# Redesigning a minibinder for sarcosine oxidase subunit gamma

The target is the gamma subunit of sarcosine oxidase from Bacteroidota, or possibly one domain of it. Its binding site spans strands, loops and a short helical stretch, mixing hydrophobic side chains with polar and positively charged ones.

Target sequence: MIAKGSPLDGMNVGSATTVSIRELPGMQSIDLRVAPGSEAQAAIIKVLDVDLPAKTGKISEGELNESYALCLAPDWWLIVGLIDTEEKLRLLKDQFHFSVVNVSGQRTTIELEGPNAREVLAHLWEQDLRDKNFPVGSVSQGLMAKAPVIVCHIAPNRYRLMVRSSFAVHLWKTLIDAAEEYLMPN

The starting binder, 69 residues with three helices: MKEYEKKLYERLDEFREDFKEYLKKSPVSDPKVDLDNYLYYWLNENAGDDLSDEVFMELFEKIYEEVVG

Co-folded model of the target and the binder:
């Protein structure tokens, strides 16, 4: 199921030579909460196809094919991608105490890519986006356009934003305004 | 009034105290981000399948000033 009817309907604007801004529709997601260092966490790690990062603010290492995990707190991950992961985790609940909730559809994902992607985000994001403090593989939470947003640095010049779907249209319009000089054709 | 909304208001003082603890362990420690995450979690635990974005947004806006100030 596409989250919340995909409020941006796969919109895509801009250019690879400046900044491309687009919705990534159809992203599935699982909210995972488990005590760090527990037997439950060890069992979860063994069944997951995706690296579960141990440090807050980090994204899965290795290939981010169809799924990856964001460590949002020491006991809290958001797994984005394949729904198969949810089923494997639910089977473990008979043996272990932890939380797994399918939250697909609750957030809309917007991707910014290009040499000016960071400049656009810097207009709206108060946290330091420079690679020294926010390298590739980093994730952070904060406010963007007055809405709670998860910001991920996926690859060089490539960022993903996750926002509650009810805020998605507002965030999109604010991003387009912030990117205006890079989106106008010459 | 929805059942989860009644539960929230009946337990509002408790919710505020629990939210303060959530803020302490949150890596961002930002009241708006933290309330968004915590209220959503709380409502899912109490609402089941009835929670919609519209209901969440209305409730979030209504209680934000009451909880955060």
């Amino acid at each position: 199921m596409i989250a919340k009817g995909s409020p941006l309907d796969g919109m895509n604007v801009g250019s690879a030579t400046t900044v491309s801004i687009r919705e990534l529709p159809g992203m599935q997601s699982i909210d995972l909460r488990v005590a760090p260092g527990s037997e439950a966490q060890a069992a979860i790690i063994k069944v997951l196809d995706v690296d579960l990062p141990a440090k807050t603010g980090k994204i899965s290492e290795g290939e981010l094919n169809e799924s990856y995990a964001l460590c949002l707190a020491p006991d809290w991950w958001l797994i984005v991608g394949l729904i198969d992961t949810e089923e494997k985790l639910r089977l473990l609940k008979d043996q272990f105490h932890f939380s797994v909730v399918n939250v697909s559809g609750q957030r809309t994902t917007i991707e910014l890519e290009g040499p000016n992607a960071r400049e656009v985000l810097a207009h709206l994001w108060e946290q330091d986006l420079r690679d020294k403090n926010f390298p590739v593989g980093s994730v952070s939470q904060g406010l963007m356009a007055k809405a709670p947003v998860i910001v991920c640095h996926i690859a060089p010049n490539r960022y993903r934003l996750m926002v509650r779907s009810s805020f998605a249209v507002h965030l999109w319009k604010t991003l387009i305004d912030a990117a205006e000089e890079y989106l106008m054709p010459n | 009034m929805k059942e989860y909304e009644k539960k929230l208001y009946e337990r509002l003082d408790e919710f505020r105290e629990d939210f303060k603890e959530y803020l302490k362990k949150s890596p961002v420690s930002d009241p708006k981000v933290d309330l968004d995450n915590y209220l959503y979690y709380w409502l899912n635990e109490n609402a089941g399948d009835d929670l919609s974005d519209e209901v969440f947004m209305e409730l979030f806006e209504k209680i934000y000033e009451e909880v955060v100030g």

Nothing here is measured in a lab: every structure and effect on binding is a computed prediction. Each variant is built on and compared with the baseline, the best design so far. Replacements are always in the binder.

## Lys25Tyr and Pro27Ile

Is Lys25Tyr with Pro27Ile a gain or a loss for binding? A predicted loss, so the starting design remains the baseline. Binder Lys25, in helix 1, forms a salt bridge with target Asp75, while the binder's loop residue Pro27 rests against target Thr56 and Ala73. Tyrosine cannot supply that charge, but the variant has no reliable pose to show what happens.

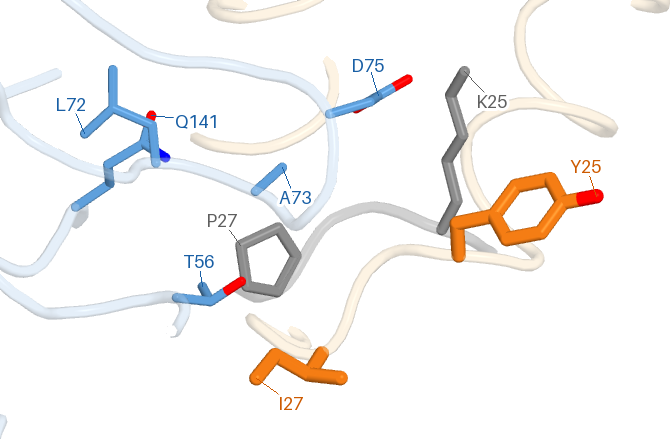
Pro27Ile and Lys25Tyr laid onto the earlier pose near target Thr56, Ala73 and Asp75, with old side chains gray, new ones orange and target residues blue. In every panel, a dashed line is a polar contact in that particular model; the text goes by what most predictions agree on, which may be fewer bonds.

## Asn46Lys, Ala47Leu and Phe56Tyr

How do Asn46Lys, Ala47Leu and Phe56Tyr change engagement with the target? They greatly strengthen predicted engagement, and this variant becomes the baseline.

In binder helix 3, Phe56 has no lasting contact, whereas Tyr56 lies against target Arg164. A ring with a polar hydroxyl may suit that charged neighbor better. Binder Asn37 also gains a backbone hydrogen bond to target Arg33. Positions 46 and 47, in helix 2, make no steady contact before or after, but could act through the fold, so the credit belongs to the trio.

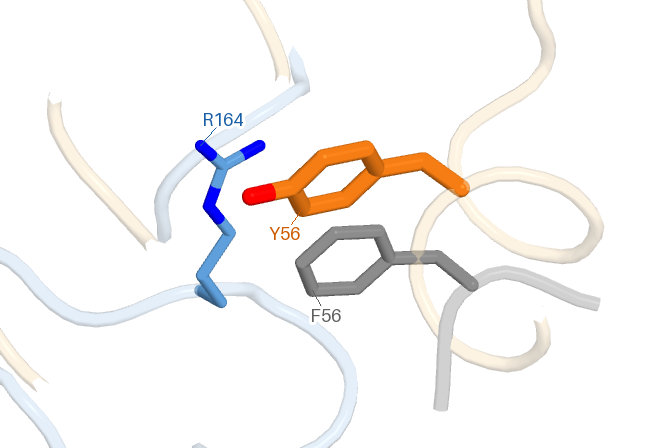
Phe56Tyr beside target Arg164.

## Val33Ala and Tyr41Phe

Do Val33Ala and Tyr41Phe make the binder stick better? No, predicted binding is far worse. In binder helix 2, Val33 nestles against target Gly142, Leu143 and Pro148, and Tyr41 meets target Arg33 and Ser99. Alanine may leave the hydrophobic patch underfilled, though the variant cannot be placed with confidence.

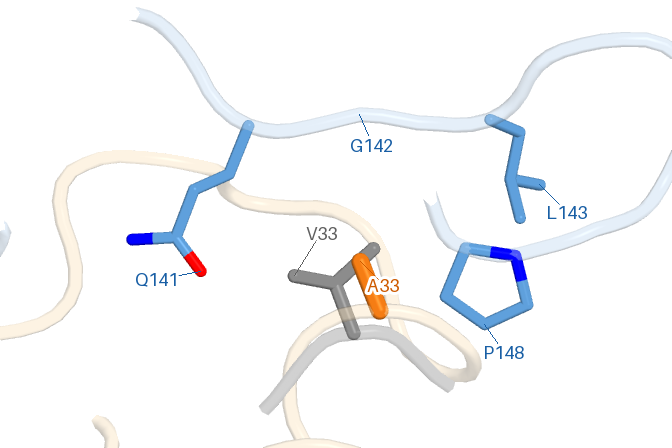
Val33Ala with target Gly142, Leu143 and Pro148.

## Asn37Glu and Met57Tyr

Do Asn37Glu and Met57Tyr amount to a gain or a loss? A large predicted loss. Binder Asn37 touches target Trp76 and hydrogen-bonds to Arg33 and Gln141, while binder Met57 leans on target Arg164 and Phe167. A longer, charged glutamate or a rigid ring might disturb these fits, but no dependable pose emerges.

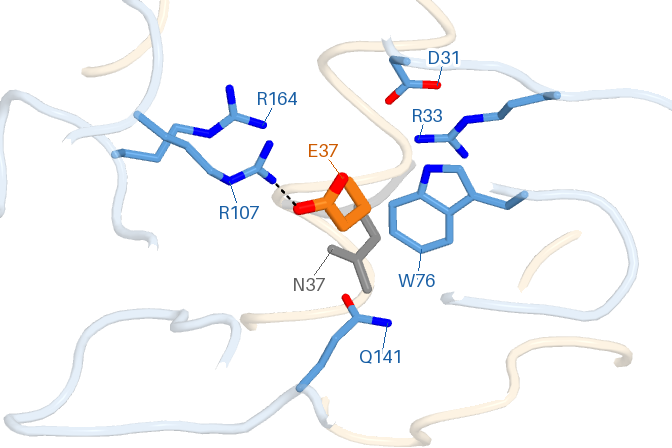
Asn37Glu among target Arg33, Trp76 and Gln141.

## Asp53Gln and Tyr56Gln

What do Asp53Gln and Tyr56Gln do to engagement? They weaken it sharply in the prediction. Binder position 53, in helix 3, only grazes the region around target Gln106 with either side chain. Binder Gln56 loses tyrosine's contact with target Arg164, suggesting that polarity cannot stand in for a flat ring.

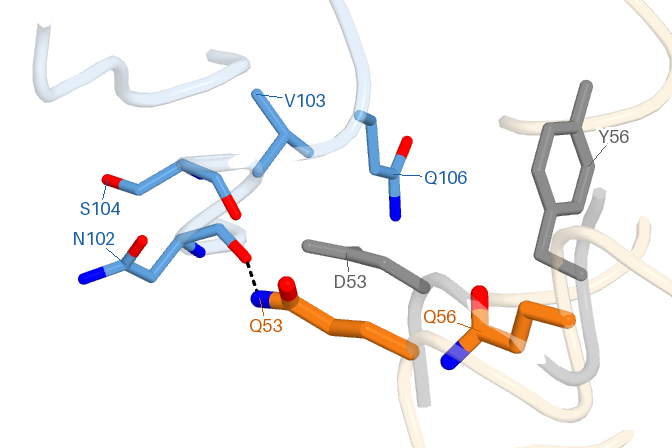
Asp53Gln and Tyr56Gln near target Asn102 and Gln106, with the old binder laid onto the new pose.

## Asp18Glu, Tyr41Phe and Asp50Gln

Does binding improve with Asp18Glu, Tyr41Phe and Asp50Gln? No, it is predicted to worsen. Binder Phe41 keeps target Arg33 but loses Ser99. The binder's loop residue Gln50 gains a hydrogen bond to the backbone of target Asn102, and position 18 stays out of contact. An extra hydrogen bond need not make a better design.

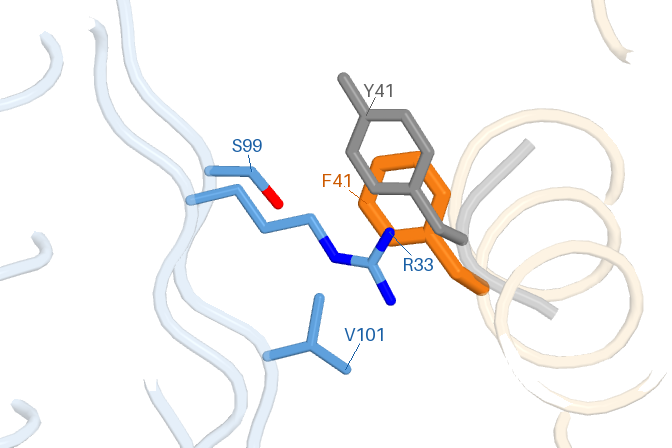
Tyr41Phe with target Arg33, Ser99 and Val101.

## Val28Leu and Glu45Leu

Is Val28Leu with Glu45Leu a gain or a loss? The computed loss is large. In the binder's loop, Leu28 meets target Gln141 as valine does, but neighboring Pro27 loses target Thr56 and Ala73, perhaps displaced by the extra bulk. In helix 2, binder Leu45 cannot make glutamate's hydrogen bond to target Ser99.

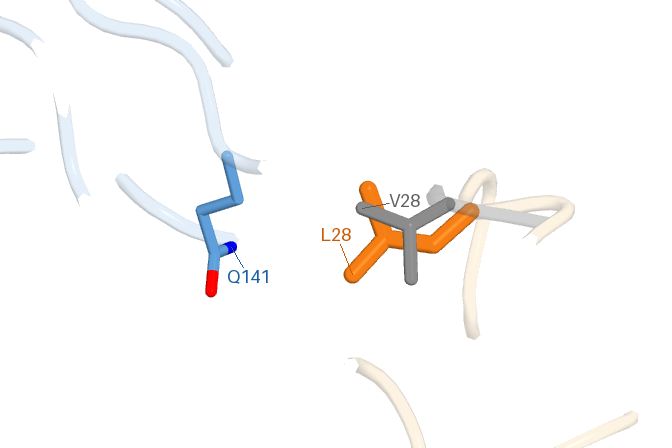
Val28Leu beside target Gln141.

## Leu8Met, Tyr41Phe and Val55Glu

How does engagement respond to Leu8Met, Tyr41Phe and Val55Glu? It is predicted to stay about the same, and the baseline is kept. Binder positions 8 and 55 have no steady target contact either way. This time binder Phe41 retains both target Arg33 and Ser99, suggesting that the tyrosine hydroxyl is dispensable in this setting.

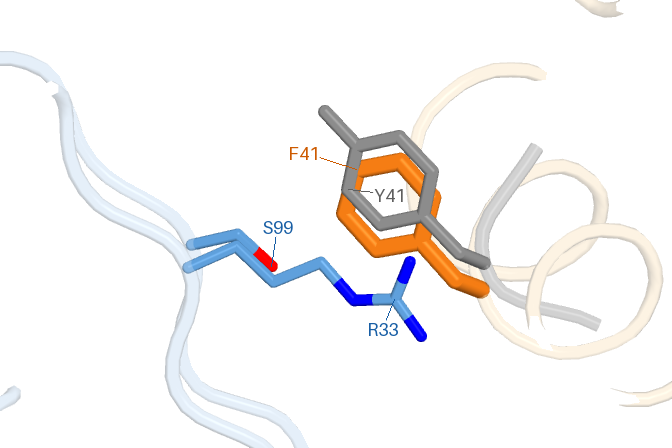
Tyr41Phe with target Arg33 and Ser99.

## Pro27Gly and Lys32Arg

Do Pro27Gly and Lys32Arg tighten the binder's hold? No, the modelled hold is much weaker. Binder Gly27 gives up target Thr56 and Ala73, and may loosen the loop. In helix 2, binder Arg32 keeps target Leu143 but loses lysine's contact with Pro148 and its hydrogen bond to the Lys146 backbone. Matching charge does not guarantee matching geometry.

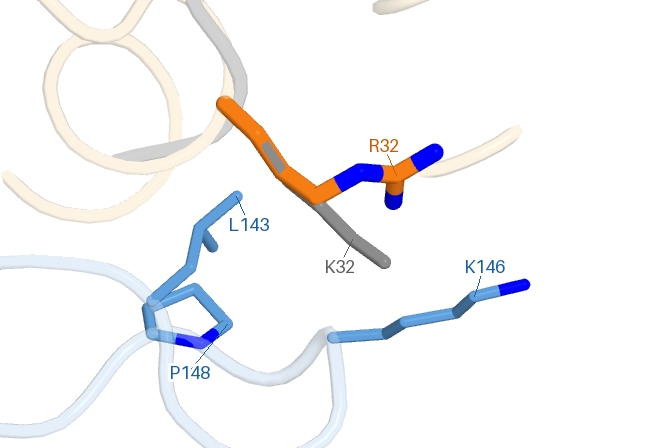
Lys32Arg near target Leu143, Lys146 and Pro148.

## Pro27Ile and Asp53Glu

Does binding gain or lose from Pro27Ile and Asp53Glu? It is expected to lose heavily. In the baseline, binder Pro27 sits against target Thr56 and Ala73, and binder Asp53 brushes target Gly105 and Gln106. The variant's placement is too uncertain for contacts to explain the drop.

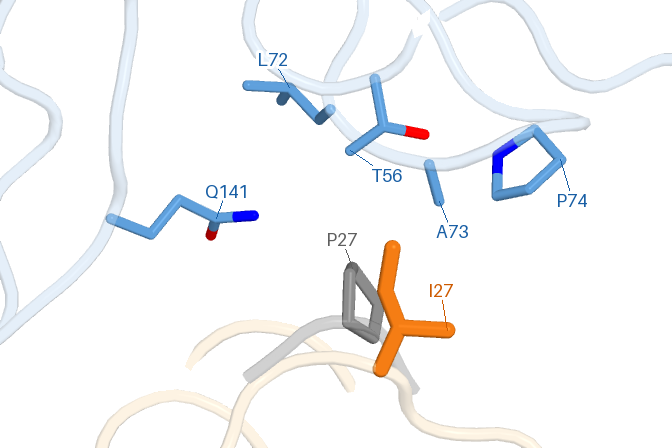
Pro27Ile near target Thr56, Ala73 and Pro74.

## Pro27Ile, Glu45Ile and Met57Trp

How do Pro27Ile, Glu45Ile and Met57Trp affect engagement? Predicted engagement falls steeply. Binder Ile27 keeps target Thr56 but loses Ala73, and binder Ile45 trades a hydrogen bond with target Ser99 for a glancing touch. Binder Trp57 retains target Phe167 while exchanging Arg164 for Pro148. Several contacts appear elsewhere, apparently without making up the difference.

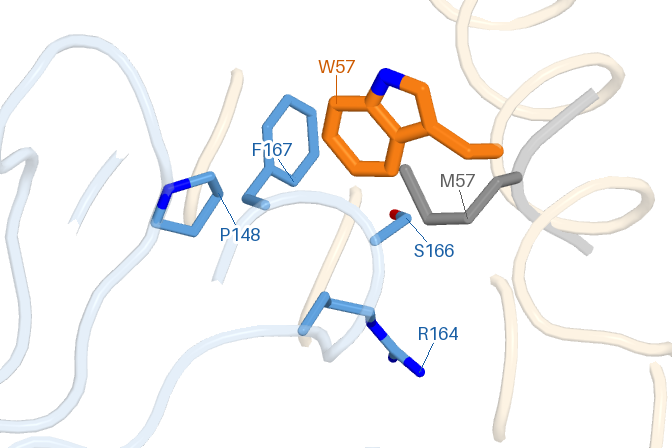
Met57Trp among target Pro148, Arg164 and Phe167.

## Pro27Tyr and Val28Tyr

Does the binder stick better with Pro27Tyr and Val28Tyr? No, computed binding is worse. Binder position 27 shifts from target Thr56 and Ala73 to Ala73 and Pro74. Binder Tyr28 keeps target Gln141, adds Ser140 and hydrogen-bonds to the Leu72 backbone. These contacts do not explain the loss, though the loop may miss proline's rigidity.

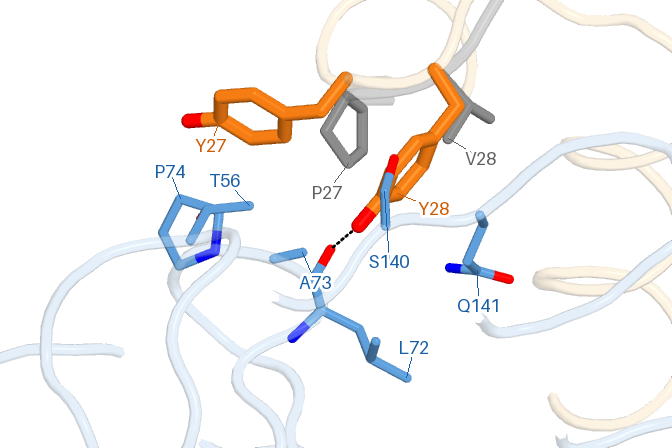
Pro27Tyr and Val28Tyr with target Leu72, Ala73, Pro74 and Gln141.

## Tyr40Gln, Tyr56Phe and Leu59Phe

Are Tyr40Gln, Tyr56Phe and Leu59Phe a gain or a loss? A loss, by prediction. In helix 2, binder position 40 exchanges contact with target Val103 for hydrogen bonds to Gln106 and Arg164, which may not repay the cost of shedding water. Binder Phe56 still meets target Arg164, though without a hydroxyl, and position 59 remains out of contact.

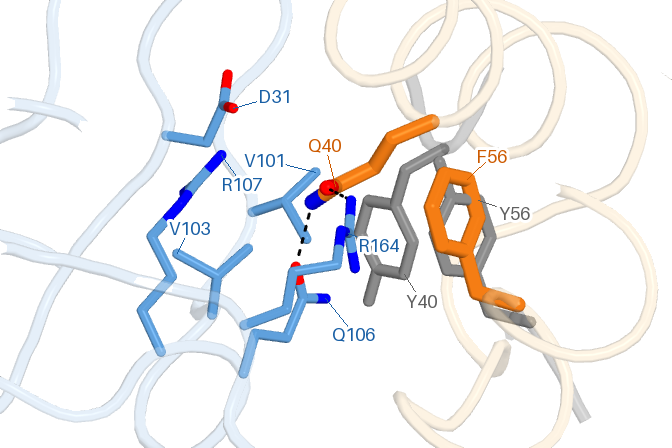
Tyr40Gln and Tyr56Phe near target Val103, Gln106 and Arg164.

## Tyr41Arg and Asp53Tyr

What happens to engagement with Tyr41Arg and Asp53Tyr? It is predicted to weaken greatly, with no trustworthy pose. In the baseline, binder Tyr41 lies against target Arg33 and Ser99, and binder Asp53 skims target Gly105 and Gln106. Adding a positive charge and removing a negative one plausibly suits this arginine-rich site poorly.

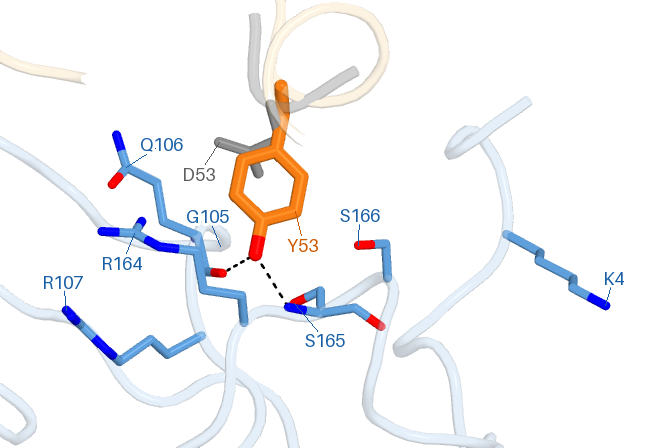
Asp53Tyr near target Gly105, Gln106 and Arg107.

## Leu23Val and Val55Glu

Do Leu23Val and Val55Glu make the binder stick better? Yes, predicted binding improves, and both join the baseline. Neither position, in helices 1 and 3 respectively, steadily touches the target before or after, so contacts offer no explanation. Altered internal packing or added negative charge might help, although Val55Glu also appears in the earlier variant that leaves predicted binding level.

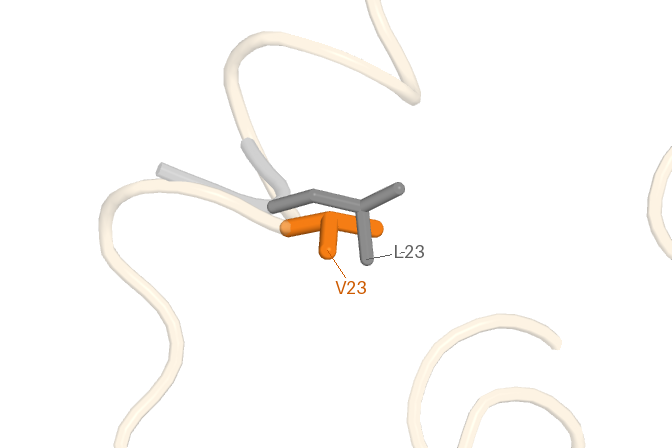
Leu23Val, with no target residue close enough to draw.

## The final design

The best design is this last baseline, carrying Leu23Val, Asn46Lys, Ala47Leu, Val55Glu and Phe56Tyr. It is predicted to bind far better than the start, with a confidently modelled interface.

Final sequence: MKEYEKKLYERLDEFREDFKEYVKKSPVSDPKVDLDNYLYYWLNEKLGDDLSDEEYMELFEKIYEEVVG

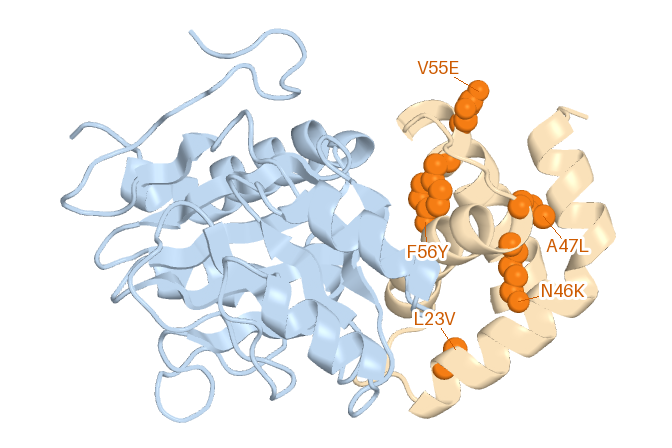
The final complex, with the target pale blue, the binder pale orange and side chains that differ from the start as orange spheres.

## What this target wants from a binder

The predictions favor an interface centered on binder helix 2. Hydrophobic Val33 covers target Gly142, Leu143 and Pro148, while binder Lys32 reaches the backbone of target Lys146. The binder's acidic Asp36, never varied, pairs with target Arg164, and its neutral amide Asn37 fits among target Arg33, Trp76 and Gln141. Aromatic rings at binder positions 40 and 41 complete this face.

On the binder's flanks, the predictions favor compact Pro27 and Val28 in the loop, Tyr56 against target Arg164, and flexible Met57 against target Phe167. Positions outside the interface deserve attention too, since four of the five retained replacements lie there.

They disfavor replacing binder Pro27 or Asp53, enlarging positions 28 or 57, shrinking Val33, charging positions 37 or 41, and making Glu45 hydrophobic. Because every variant combines replacements, these preferences are inferences from groups of changes.